# A nanobody against a RelE/StbE family toxin

The target was a type II toxin-antitoxin mRNA interferase of the RelE/StbE family, from candidate phyla bacteria: MNKDQQKVDYSKTFDKQLRKSPLKIKIAFRRRLELFLQNSFHPILNNHPLSGKLAGYRSINITGDWRAIYSKANNTKGDTLIVFEMIGTHSQLYKN

The starting nanobody (VHH) was: EVQLVESGGGLVQAGGSLRLSCVASGITISSDRMAWYRQPPGNERDWVATIRRDKTYEADSVKGRFTVSRDNAKNTLYLQMNSLEPEDTATYYCWDIRHGIWGQGTLVTVSS

Folding the sequences together gives this model.
């Protein structure tokens, strides 16, 4: 797996939401992130594109009803940037 | 209404330089994640560079030849392109991911 051109970053919103989340969610996110970096389409992640006002973003499952929302930028030269934009429960993510 | 307007494109000889501008209205670029993409003729839009609040990323494929920056006072995003090659010929777009909007694009043509 070619990870040399892959970069992962986090939005200010994501950092704030993760900081405010329960400890179990912080731990679960780290574990899901490790899995995501190995295989972003692993079935447990339920990695899928979003629609509506979140069109252009993707979602992965963290645990329970918690989701992380991310964006992906890539090019035909193999460069990839992944930015985690938001994390929260289903109701929190669609409330705003 | 939210708008992005690119400018600064044109015809340039290989080895030359251009600075592209993207003026935003209806949003404040200092709080948004923004990016430059390019679309070569007949191809999909390819990621070039991303800027967030105090960090930038340039695709390795542009190898320090391109630099993204912003001027918050002018609400403007820049792409400085140096050592241009014919393969850089494309329409260049700025992109605001939070609002899901693209500019109209500015054409860069690099001749050998």
């Amino acid at each position: 797996m070619n990870k040399d051109q892959q970069k992962v970053d986090y939005s200010k919103t994501f950092d704030k939401q993760l900081r405010k989340s329960p400890l179990k969610i912080k731990i679960a996110f780290r574990r899901r992130l490790e899995l995501f970096l190995q295989n972003s389409f692993h079935p447990i992640l339920n990695n899928h594109p979003l629609s509506g006002k979140l069109a252009g973003y993707r979602s992965i499952n963290i645990t329970g009803d918690w989701r992380a929302i991310y964006s992906k930028a890539n090019n035909t030269k193999g460069d990839t940037l992944i930015v985690f934009e938001m994390i929260g429960t289903h109701s929190q993510l669609y409330k705003n | 209404e939210v708008q992005l307007v690119e400018s600064g494109g044109g015809l340039v000889q290989a080895g030359g330089s251009l600075r592209l501008s993207c003026v935003a209205s209806g949003i404040t670029i200092s709080s948004d994640r923004m990016a430059w993409y390019r679309q070569p003729p007949g191809n999909e839009r390819d990621w070039v560079a991303t800027i967030r609040r105090d960090k930038t990323y340039e695709a390795d494929s542009v190898k320090g030849r391109f630099t993204v920056s912003r001027d918050n006072a002018k609400n403007t995003l820049y792409l400085q392109m140096n050592s241009l090659e014919p393969e850089d010929t494309a329409t260049y777009y700025c992109w605001d991911i939070r609002h899901g909007i693209w500019g109209q694009g500015t054409l860069v043509t690099v001749s050998s």

The site lay mainly on the target's strands, around Asp9 and Leu81, and extended to Asn74, Asn75, Thr76 and Asp79. The binder met it with CDR2, framework residues including Asp46 and Trp47, and Ile97 of CDR3. Residues are numbered sequentially along each chain, without an antibody scheme.

Every structure and every verdict on binding here was computed, and nothing was measured. Each candidate was built on, and compared with, the best design so far, called the baseline. Replacements are always in the binder.

## CDR2 beside target Asp9 and Leu81

The first candidate changed Tyr57 to Asn, Ala59 to Gly and Ile97 to Val. Binder Tyr57 had hydrogen-bonded to target Asp9 and rested against Asp9 and Leu81; Ala59 touched target Asp79, and Ile97 touched target Tyr57 and Ser71. The set was predicted to impair binding severely and gave no reliable pose. All three side chains shrank, so lost packing was a plausible cause.

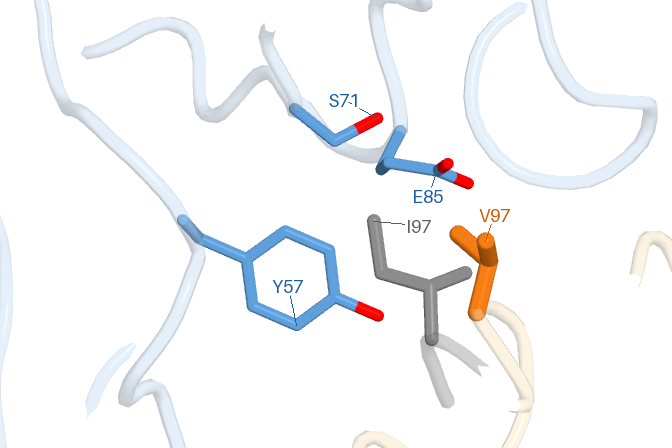
Ile97 to Val near target Tyr57, Ser71 and Glu85, with the old side chain gray, the new one orange and target residues blue. Only one of the repeated predictions is pictured each time, with dashes for its possible hydrogen bonds; a bond that most other predictions lack is treated as absent in the text.

Tyr57 to Lys and Ala59 to Phe altered the same CDR2 contacts with target Asp9, Leu81 and Asp79. The calculation strongly disfavored the pair and could not place the binder with confidence. Lysine might pair with an aspartate, but it lacks a flat packing face, and phenylalanine may have been too bulky.

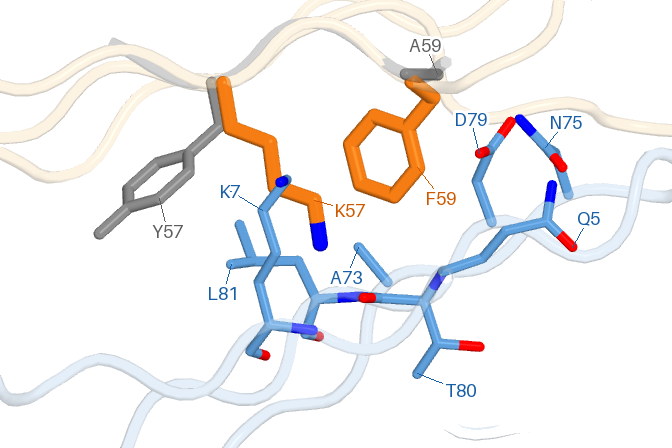
Tyr57 to Lys and Ala59 to Phe, laid onto the baseline pose near target Lys7, Asp79 and Leu81.

Tyr57 to Arg and Ala59 to Arg put positive charge at both positions that had touched those target aspartates. The modelled interface deteriorated sharply, leaving no dependable pose. Complementary charge apparently could not substitute for the original fit.

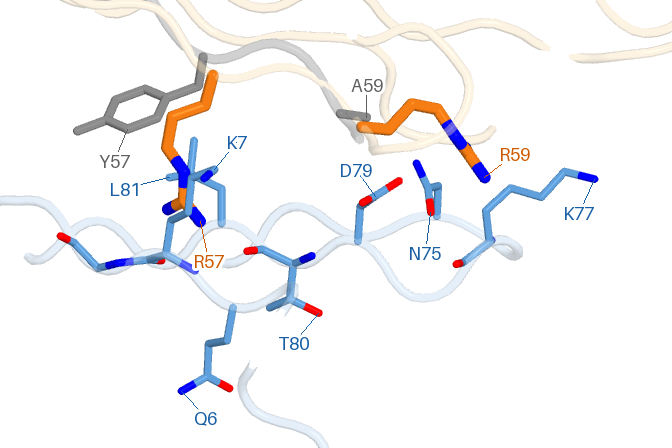
Tyr57 to Arg and Ala59 to Arg, laid onto the baseline pose near target Lys7, Asp79 and Leu81.

## CDR1 and CDR2 around target Val83

Next came Arg33 to Leu and Arg52 to Glu. Arg33 had grazed target Val83 and Glu85, while Arg52 formed a salt bridge with target Asp9. This was predicted to be very harmful, and no convincing complex emerged. Glutamate may have been repelled by Asp9.

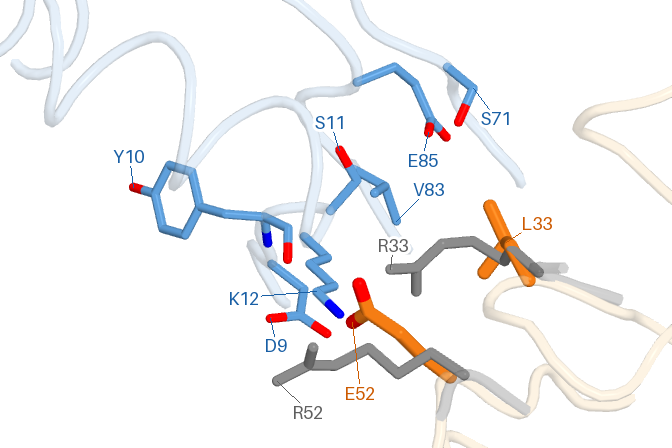
Arg33 to Leu and Arg52 to Glu, laid onto the baseline pose near target Asp9, Val83 and Glu85.

Arg33 to Lys and Arg52 to Lys kept the charge at those same contacts, while Arg53 to Leu removed a positive charge near target Lys12. The candidate was heavily disfavored by the calculation, with its pose unresolved. The contacts did not explain why.

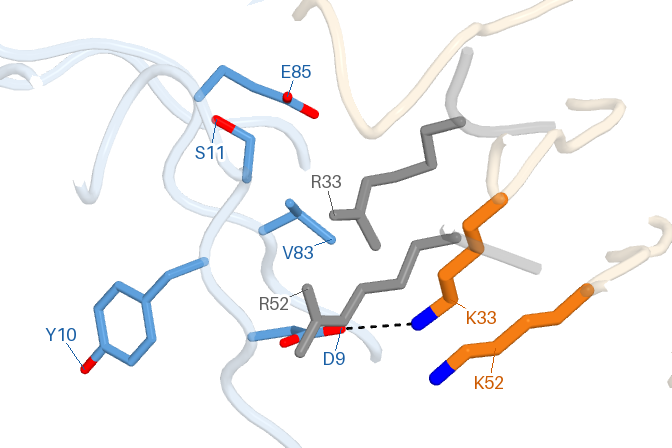
Arg33 to Lys and Arg52 to Lys near target Asp9, Val83 and Glu85.

Arg52 to Leu gave up the salt bridge to target Asp9, and Arg98 to His changed a residue that only brushed target Tyr57. The pair was predicted to improve binding and became the baseline. Leu52 lay against target Asp9 and Val83, while His98 remained marginal. Binder Arg53 gained a hydrogen bond to the backbone of target Tyr10 and Asp60 packed against target Asp79, although Asp32 neared the like-charged target Glu85. Nonpolar packing at position 52 probably helped, but neither replacement was tested alone.

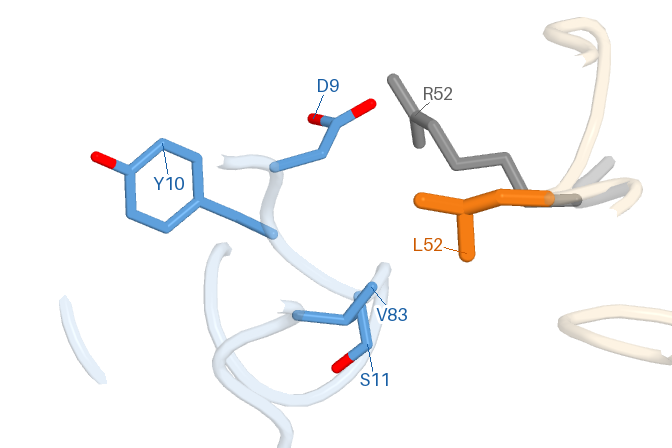
Arg52 to Leu near target Asp9 and Val83.

In this baseline, Arg33 hydrogen-bonded to target Ser71 and paired with Glu85, and binder Tyr57 also touched target Lys7. Changing Arg33 to Thr and Tyr57 to Phe was predicted to impair binding, and the pose became uncertain. Phenylalanine lacked the hydroxyl for the bond to target Asp9, but losing the arginine's contacts could also have mattered.

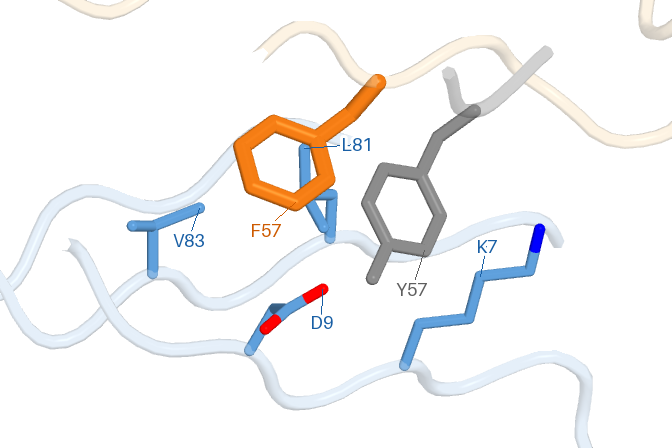
Tyr57 to Phe near target Lys7, Asp9 and Leu81.

Another candidate combined Tyr57 to Phe with Leu52 to Val, shortening the side chain that covered target Asp9 and Val83. The modelled interface deteriorated greatly, with no trustworthy placement. Removing a hydrogen bond and nearby packing together may have left Asp9 poorly accommodated.

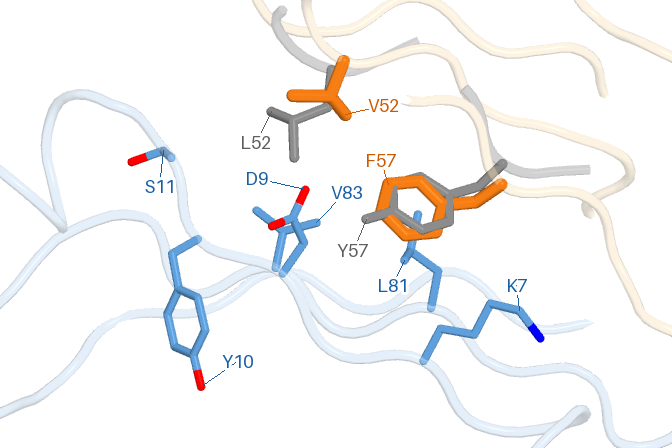
Tyr57 to Phe and Leu52 to Val near target Asp9, Leu81 and Val83.

Arg33 to Tyr, Arg53 to Lys and Tyr57 to Met followed. The old residues had engaged, respectively, target Ser71 and Glu85; Tyr10, Ser11 and Lys12; and Lys7, Asp9 and Leu81. The calculation strongly disfavored the combination and found no secure pose. Methionine offered neither ring nor hydroxyl, one possible cause among several.

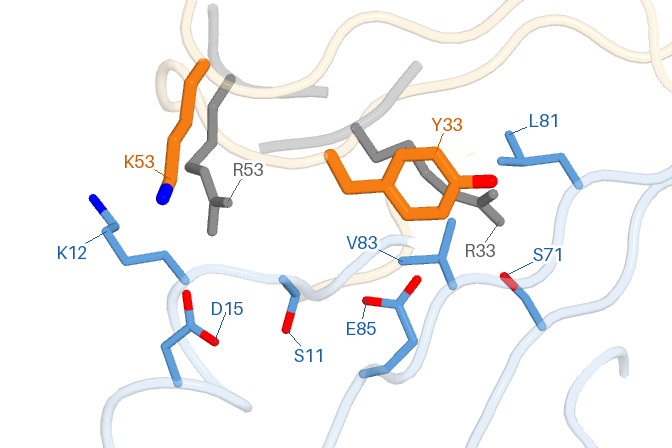
Arg53 to Lys and Arg33 to Tyr near target Lys12, Asp15, Val83 and Glu85.

Tyr57 to Trp enlarged the ring beside target Lys7, Asp9 and Leu81, and Ile97 to Leu reshaped a contact with target Tyr57. These replacements were predicted to be harmful, and the binder's position was unclear. Tryptophan can donate a hydrogen bond, but perhaps not at the angle Asp9 required.

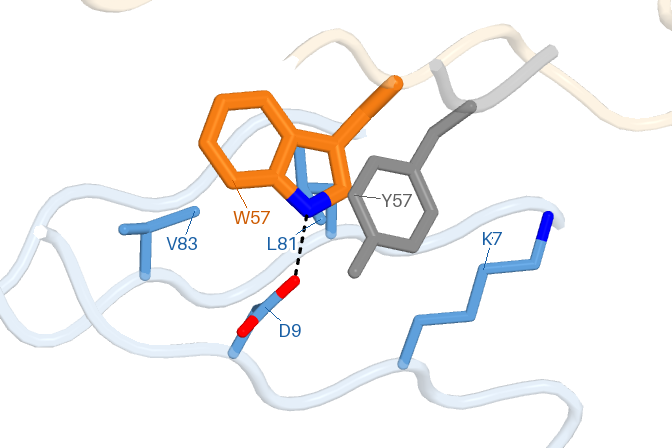
Tyr57 to Trp near target Lys7, Asp9 and Leu81.

## The loop at target Gly52 to Tyr57, and the Lys12 edge

Glu58 to Leu and Gly100 to Arg changed two residues with no consistent target contact. The calculation favored them, and both entered the baseline. Arg100 lay against target Lys53 and hydrogen-bonded to the backbone of Gly52, Lys53 and Ala55, while Leu58 still made no lasting contact. Binder Asp32 no longer crowded target Glu85, and Ala59 lost its packing with target Asp79. Reaching the loop was the likeliest benefit, since arginine suits exposed backbone carbonyls, though Leu58 may have contributed indirectly.

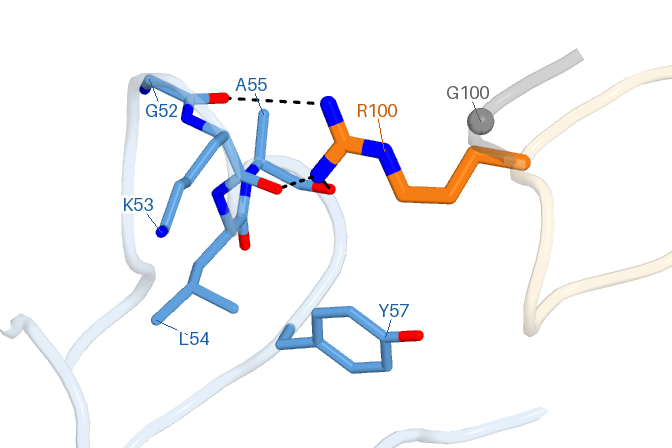
Gly100 to Arg near target Gly52, Lys53 and Ala55.

The next replacements were Ser31 to Lys, Leu52 to Ile and Arg100 to Ile. Ser31 had hydrogen-bonded to target Lys12, Leu52 covered Asp9 and Val83, and Arg100 held the loop. The modelled interface deteriorated and the pose shifted. Lys31 and Ile100 had no stable partners, Ile52 retained only target Val83, and binder Arg33 and Arg53 lost contacts. These losses probably outweighed new packing between His98 and target Tyr57.

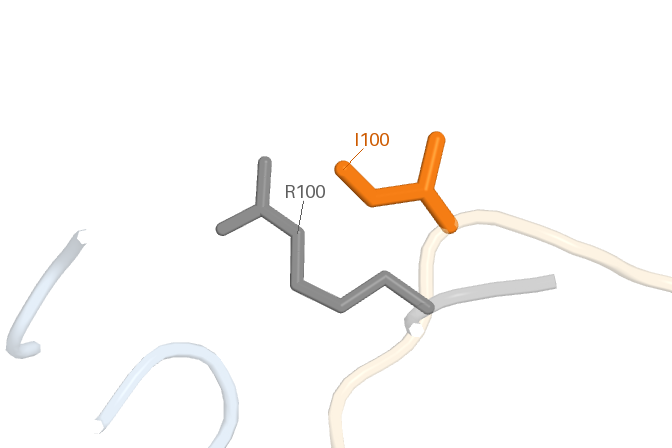
Arg100 to Ile, with the old binder laid onto the new pose and no target residue close enough to draw.

Ser31 to Thr and Asp32 to Ala altered the hydrogen bond to target Lys12 and a faint contact with target Ser11. They were predicted to impair binding. Neither new residue engaged the target steadily; binder Arg33 lost target Ser71 and Val83, and Leu52 lost Asp9. Binder Asp54 and Asp60 formed salt bridges with target Lys12 and Lys7, which apparently did not compensate.

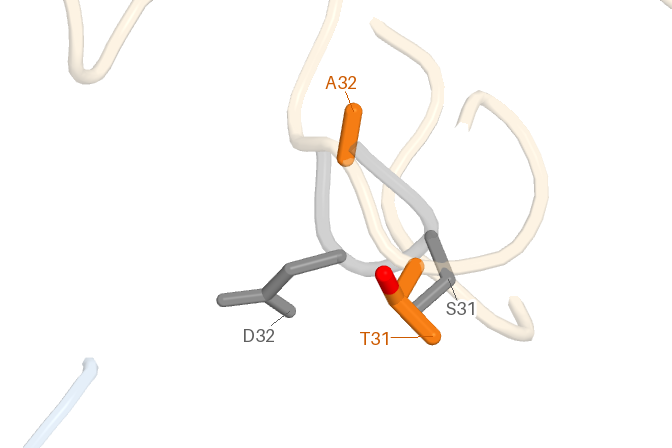
Asp32 to Ala and Ser31 to Thr, with the old binder laid onto the new pose and no target residue near enough to show.

## Around target Glu85 and Asp9

Arg33 to Ile and Arg53 to Lys were then tried together. Arg33 had contacted target Ser71, Val83 and Glu85; Arg53 bonded to the backbone of target Tyr10, touched Lys12 and paired with Asp15. The modelled interface improved, and both were carried forward. Lys53 preserved the arginine's contacts, Ile33 kept only target Val83, and binder His98 gained a hydrogen bond to target Glu85. Compact packing may have sufficed at position 33 once Glu85 had another partner.

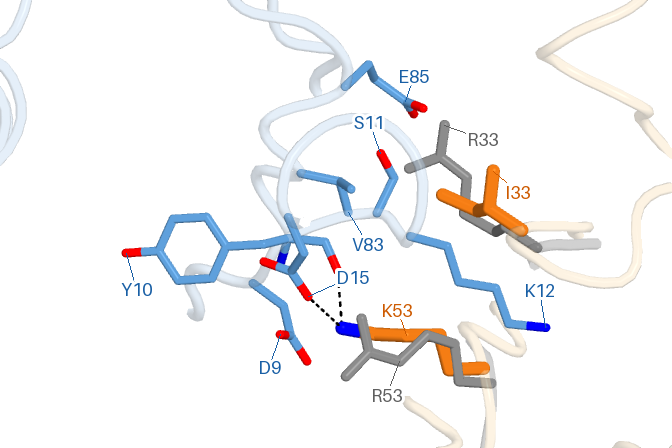
Arg53 to Lys and Arg33 to Ile near target Tyr10, Asp15, Val83 and Glu85.

Lys55 to Tyr removed a salt bridge with target Asp9, while Arg100 to Tyr replaced the residue that packed and bonded with target Lys53. A large loss of binding was predicted, with no credible pose. Both positions may have preferred a flexible cation to a rigid ring.

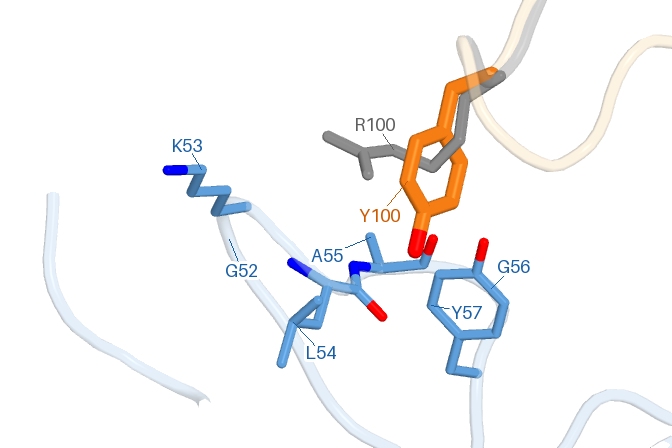
Arg100 to Tyr, laid onto the baseline pose near target Gly52 to Tyr57.

Lys53 to Gly, Ile97 to Asp and Arg100 to Lys came next. Binder Lys53 had engaged target Tyr10, Lys12 and Asp15; Ile97 touched target Tyr57; and Arg100 held target Lys53. The combination was predicted to be helpful and became the baseline. Lys100 now rested on target Gly56 and Tyr57, and Ile33 on Glu85. However, Gly53 made no steady contact, Asp97 sat near the like-charged target Glu85, and binder Asp32 and His98 lost contacts. The new packing may have helped, but the contacts explained this result poorly.

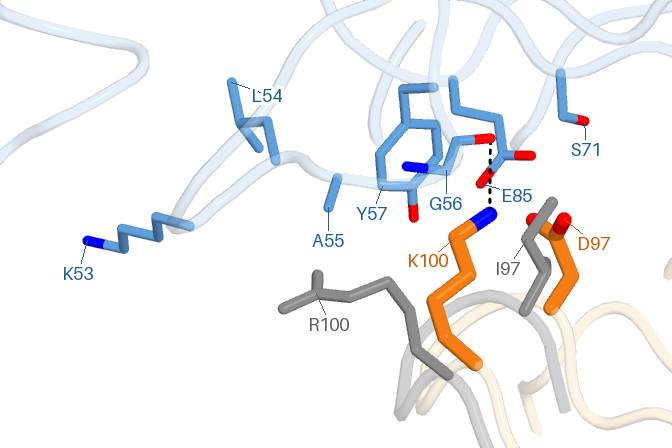
Arg100 to Lys and Ile97 to Asp near target Gly56, Tyr57 and Glu85.

Tyr57 to Leu and Ala59 to His revisited the ring against target Lys7, Asp9 and Leu81, and an alanine that now only skimmed target Asn75 and Asp79. The calculation strongly disfavored them, and docking was unreliable. Leucine could not hydrogen-bond to Asp9, a likely cost, although histidine might also have interfered.

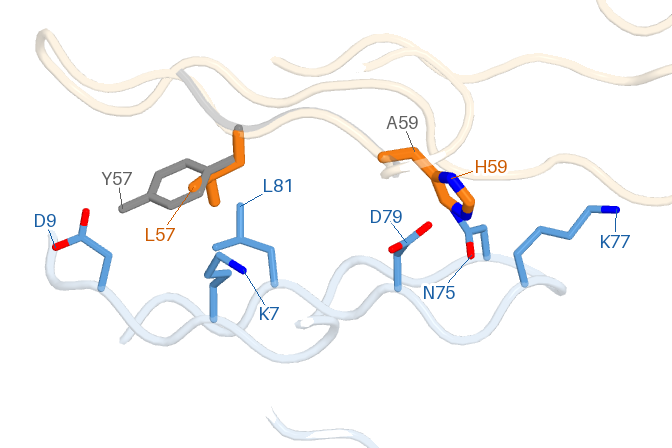
Tyr57 to Leu and Ala59 to His, laid onto the baseline pose near target Asp9, Asp79 and Leu81.

Ile33 to Tyr and Asp97 to Ile changed two neighbors of target Glu85, one touching it and one sharing its charge. This was predicted to impair binding. Tyr33 met target Val83 and Ile97 regained target Tyr57, but Lys100 moved from target Gly56 and Tyr57 to Lys53 and Ala55. Binder Asp32 also approached target Glu85. These rearrangements may have cost more than removing the apparent repulsion gained.

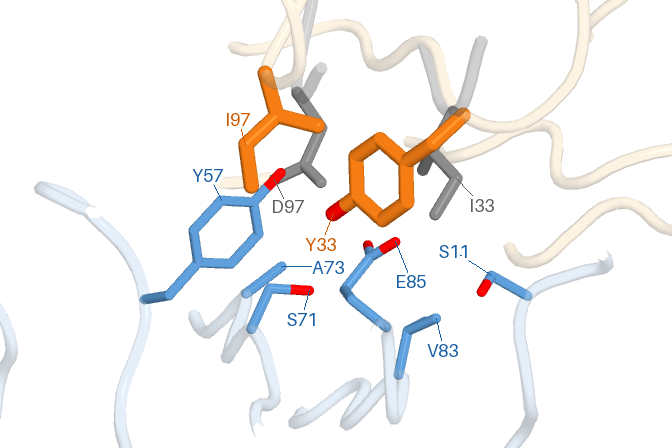
Ile33 to Tyr and Asp97 to Ile near target Tyr57, Val83 and Glu85.

Lys55 to Leu and Asp97 to Thr removed, respectively, the salt bridge to target Asp9 and the negative charge beside target Glu85. The modelled interface deteriorated badly and no firm pose remained. The lost salt bridge was the more obvious suspect, though it was not isolated.

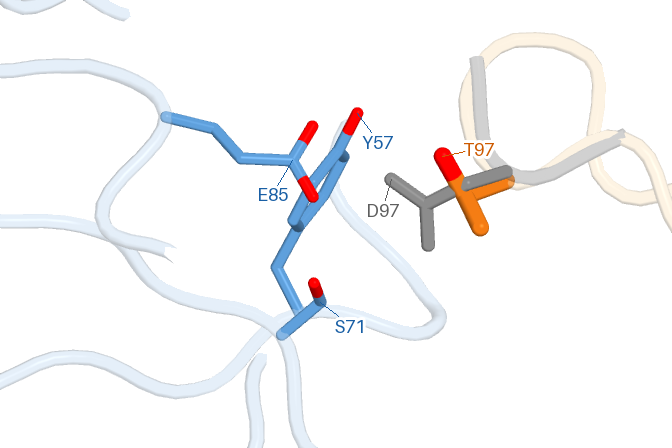
Asp97 to Thr, laid onto the baseline pose near target Tyr57, Ser71 and Glu85.

## The interface as a whole

The best design carried Arg33 to Ile, Arg52 to Leu, Arg53 to Gly, Glu58 to Leu, Ile97 to Asp, Arg98 to His and Gly100 to Lys. It was predicted to bind far better than the start, with a confidently modelled interface: EVQLVESGGGLVQAGGSLRLSCVASGITISSDIMAWYRQPPGNERDWVATILGDKTYLADSVKGRFTVSRDNAKNTLYLQMNSLEPEDTATYYCWDDHHKIWGQGTLVTVSS

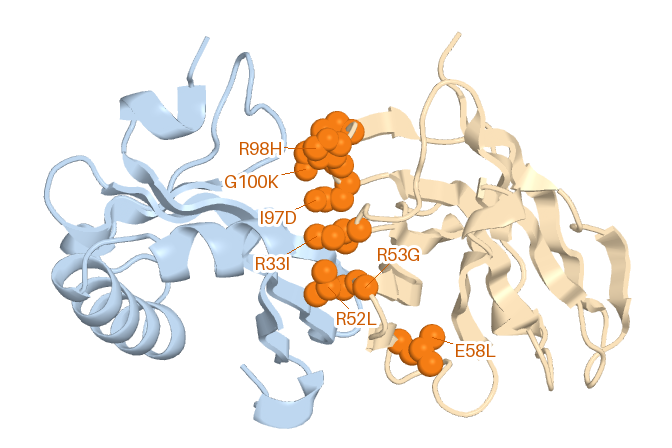
The final complex, with the target pale blue, the binder pale orange and side chains differing from the start as orange spheres.

The predictions favored surrounding target Asp9 with three kinds of binder side chain: tyrosine at 57 for hydrogen bonding and packing against target Lys7 and Leu81, lysine at 55 for a salt bridge, and leucine at 52 to reach target Val83. They also favored isoleucine at 33, near target Val83 and Glu85, and lysine or arginine at 100, against the loop from target Gly52 to Tyr57. Binder Asp46, Trp47, Thr50 and Asp60 held the stretch from target Ala73 to Leu81 in both the starting and final models, but were never varied.

The calculations argued against replacing binder Tyr57 or Lys55, since every candidate that did so lost its reliable pose. They also disfavored candidates with an acid or a beta-branched residue at 52, or a ring at 33 or 100. Charge alone was a poor guide: the best design gave up the Arg52 salt bridge and tolerated Asp97 beside target Glu85. Because replacements always came in groups, each of these predicted preferences remained an inference.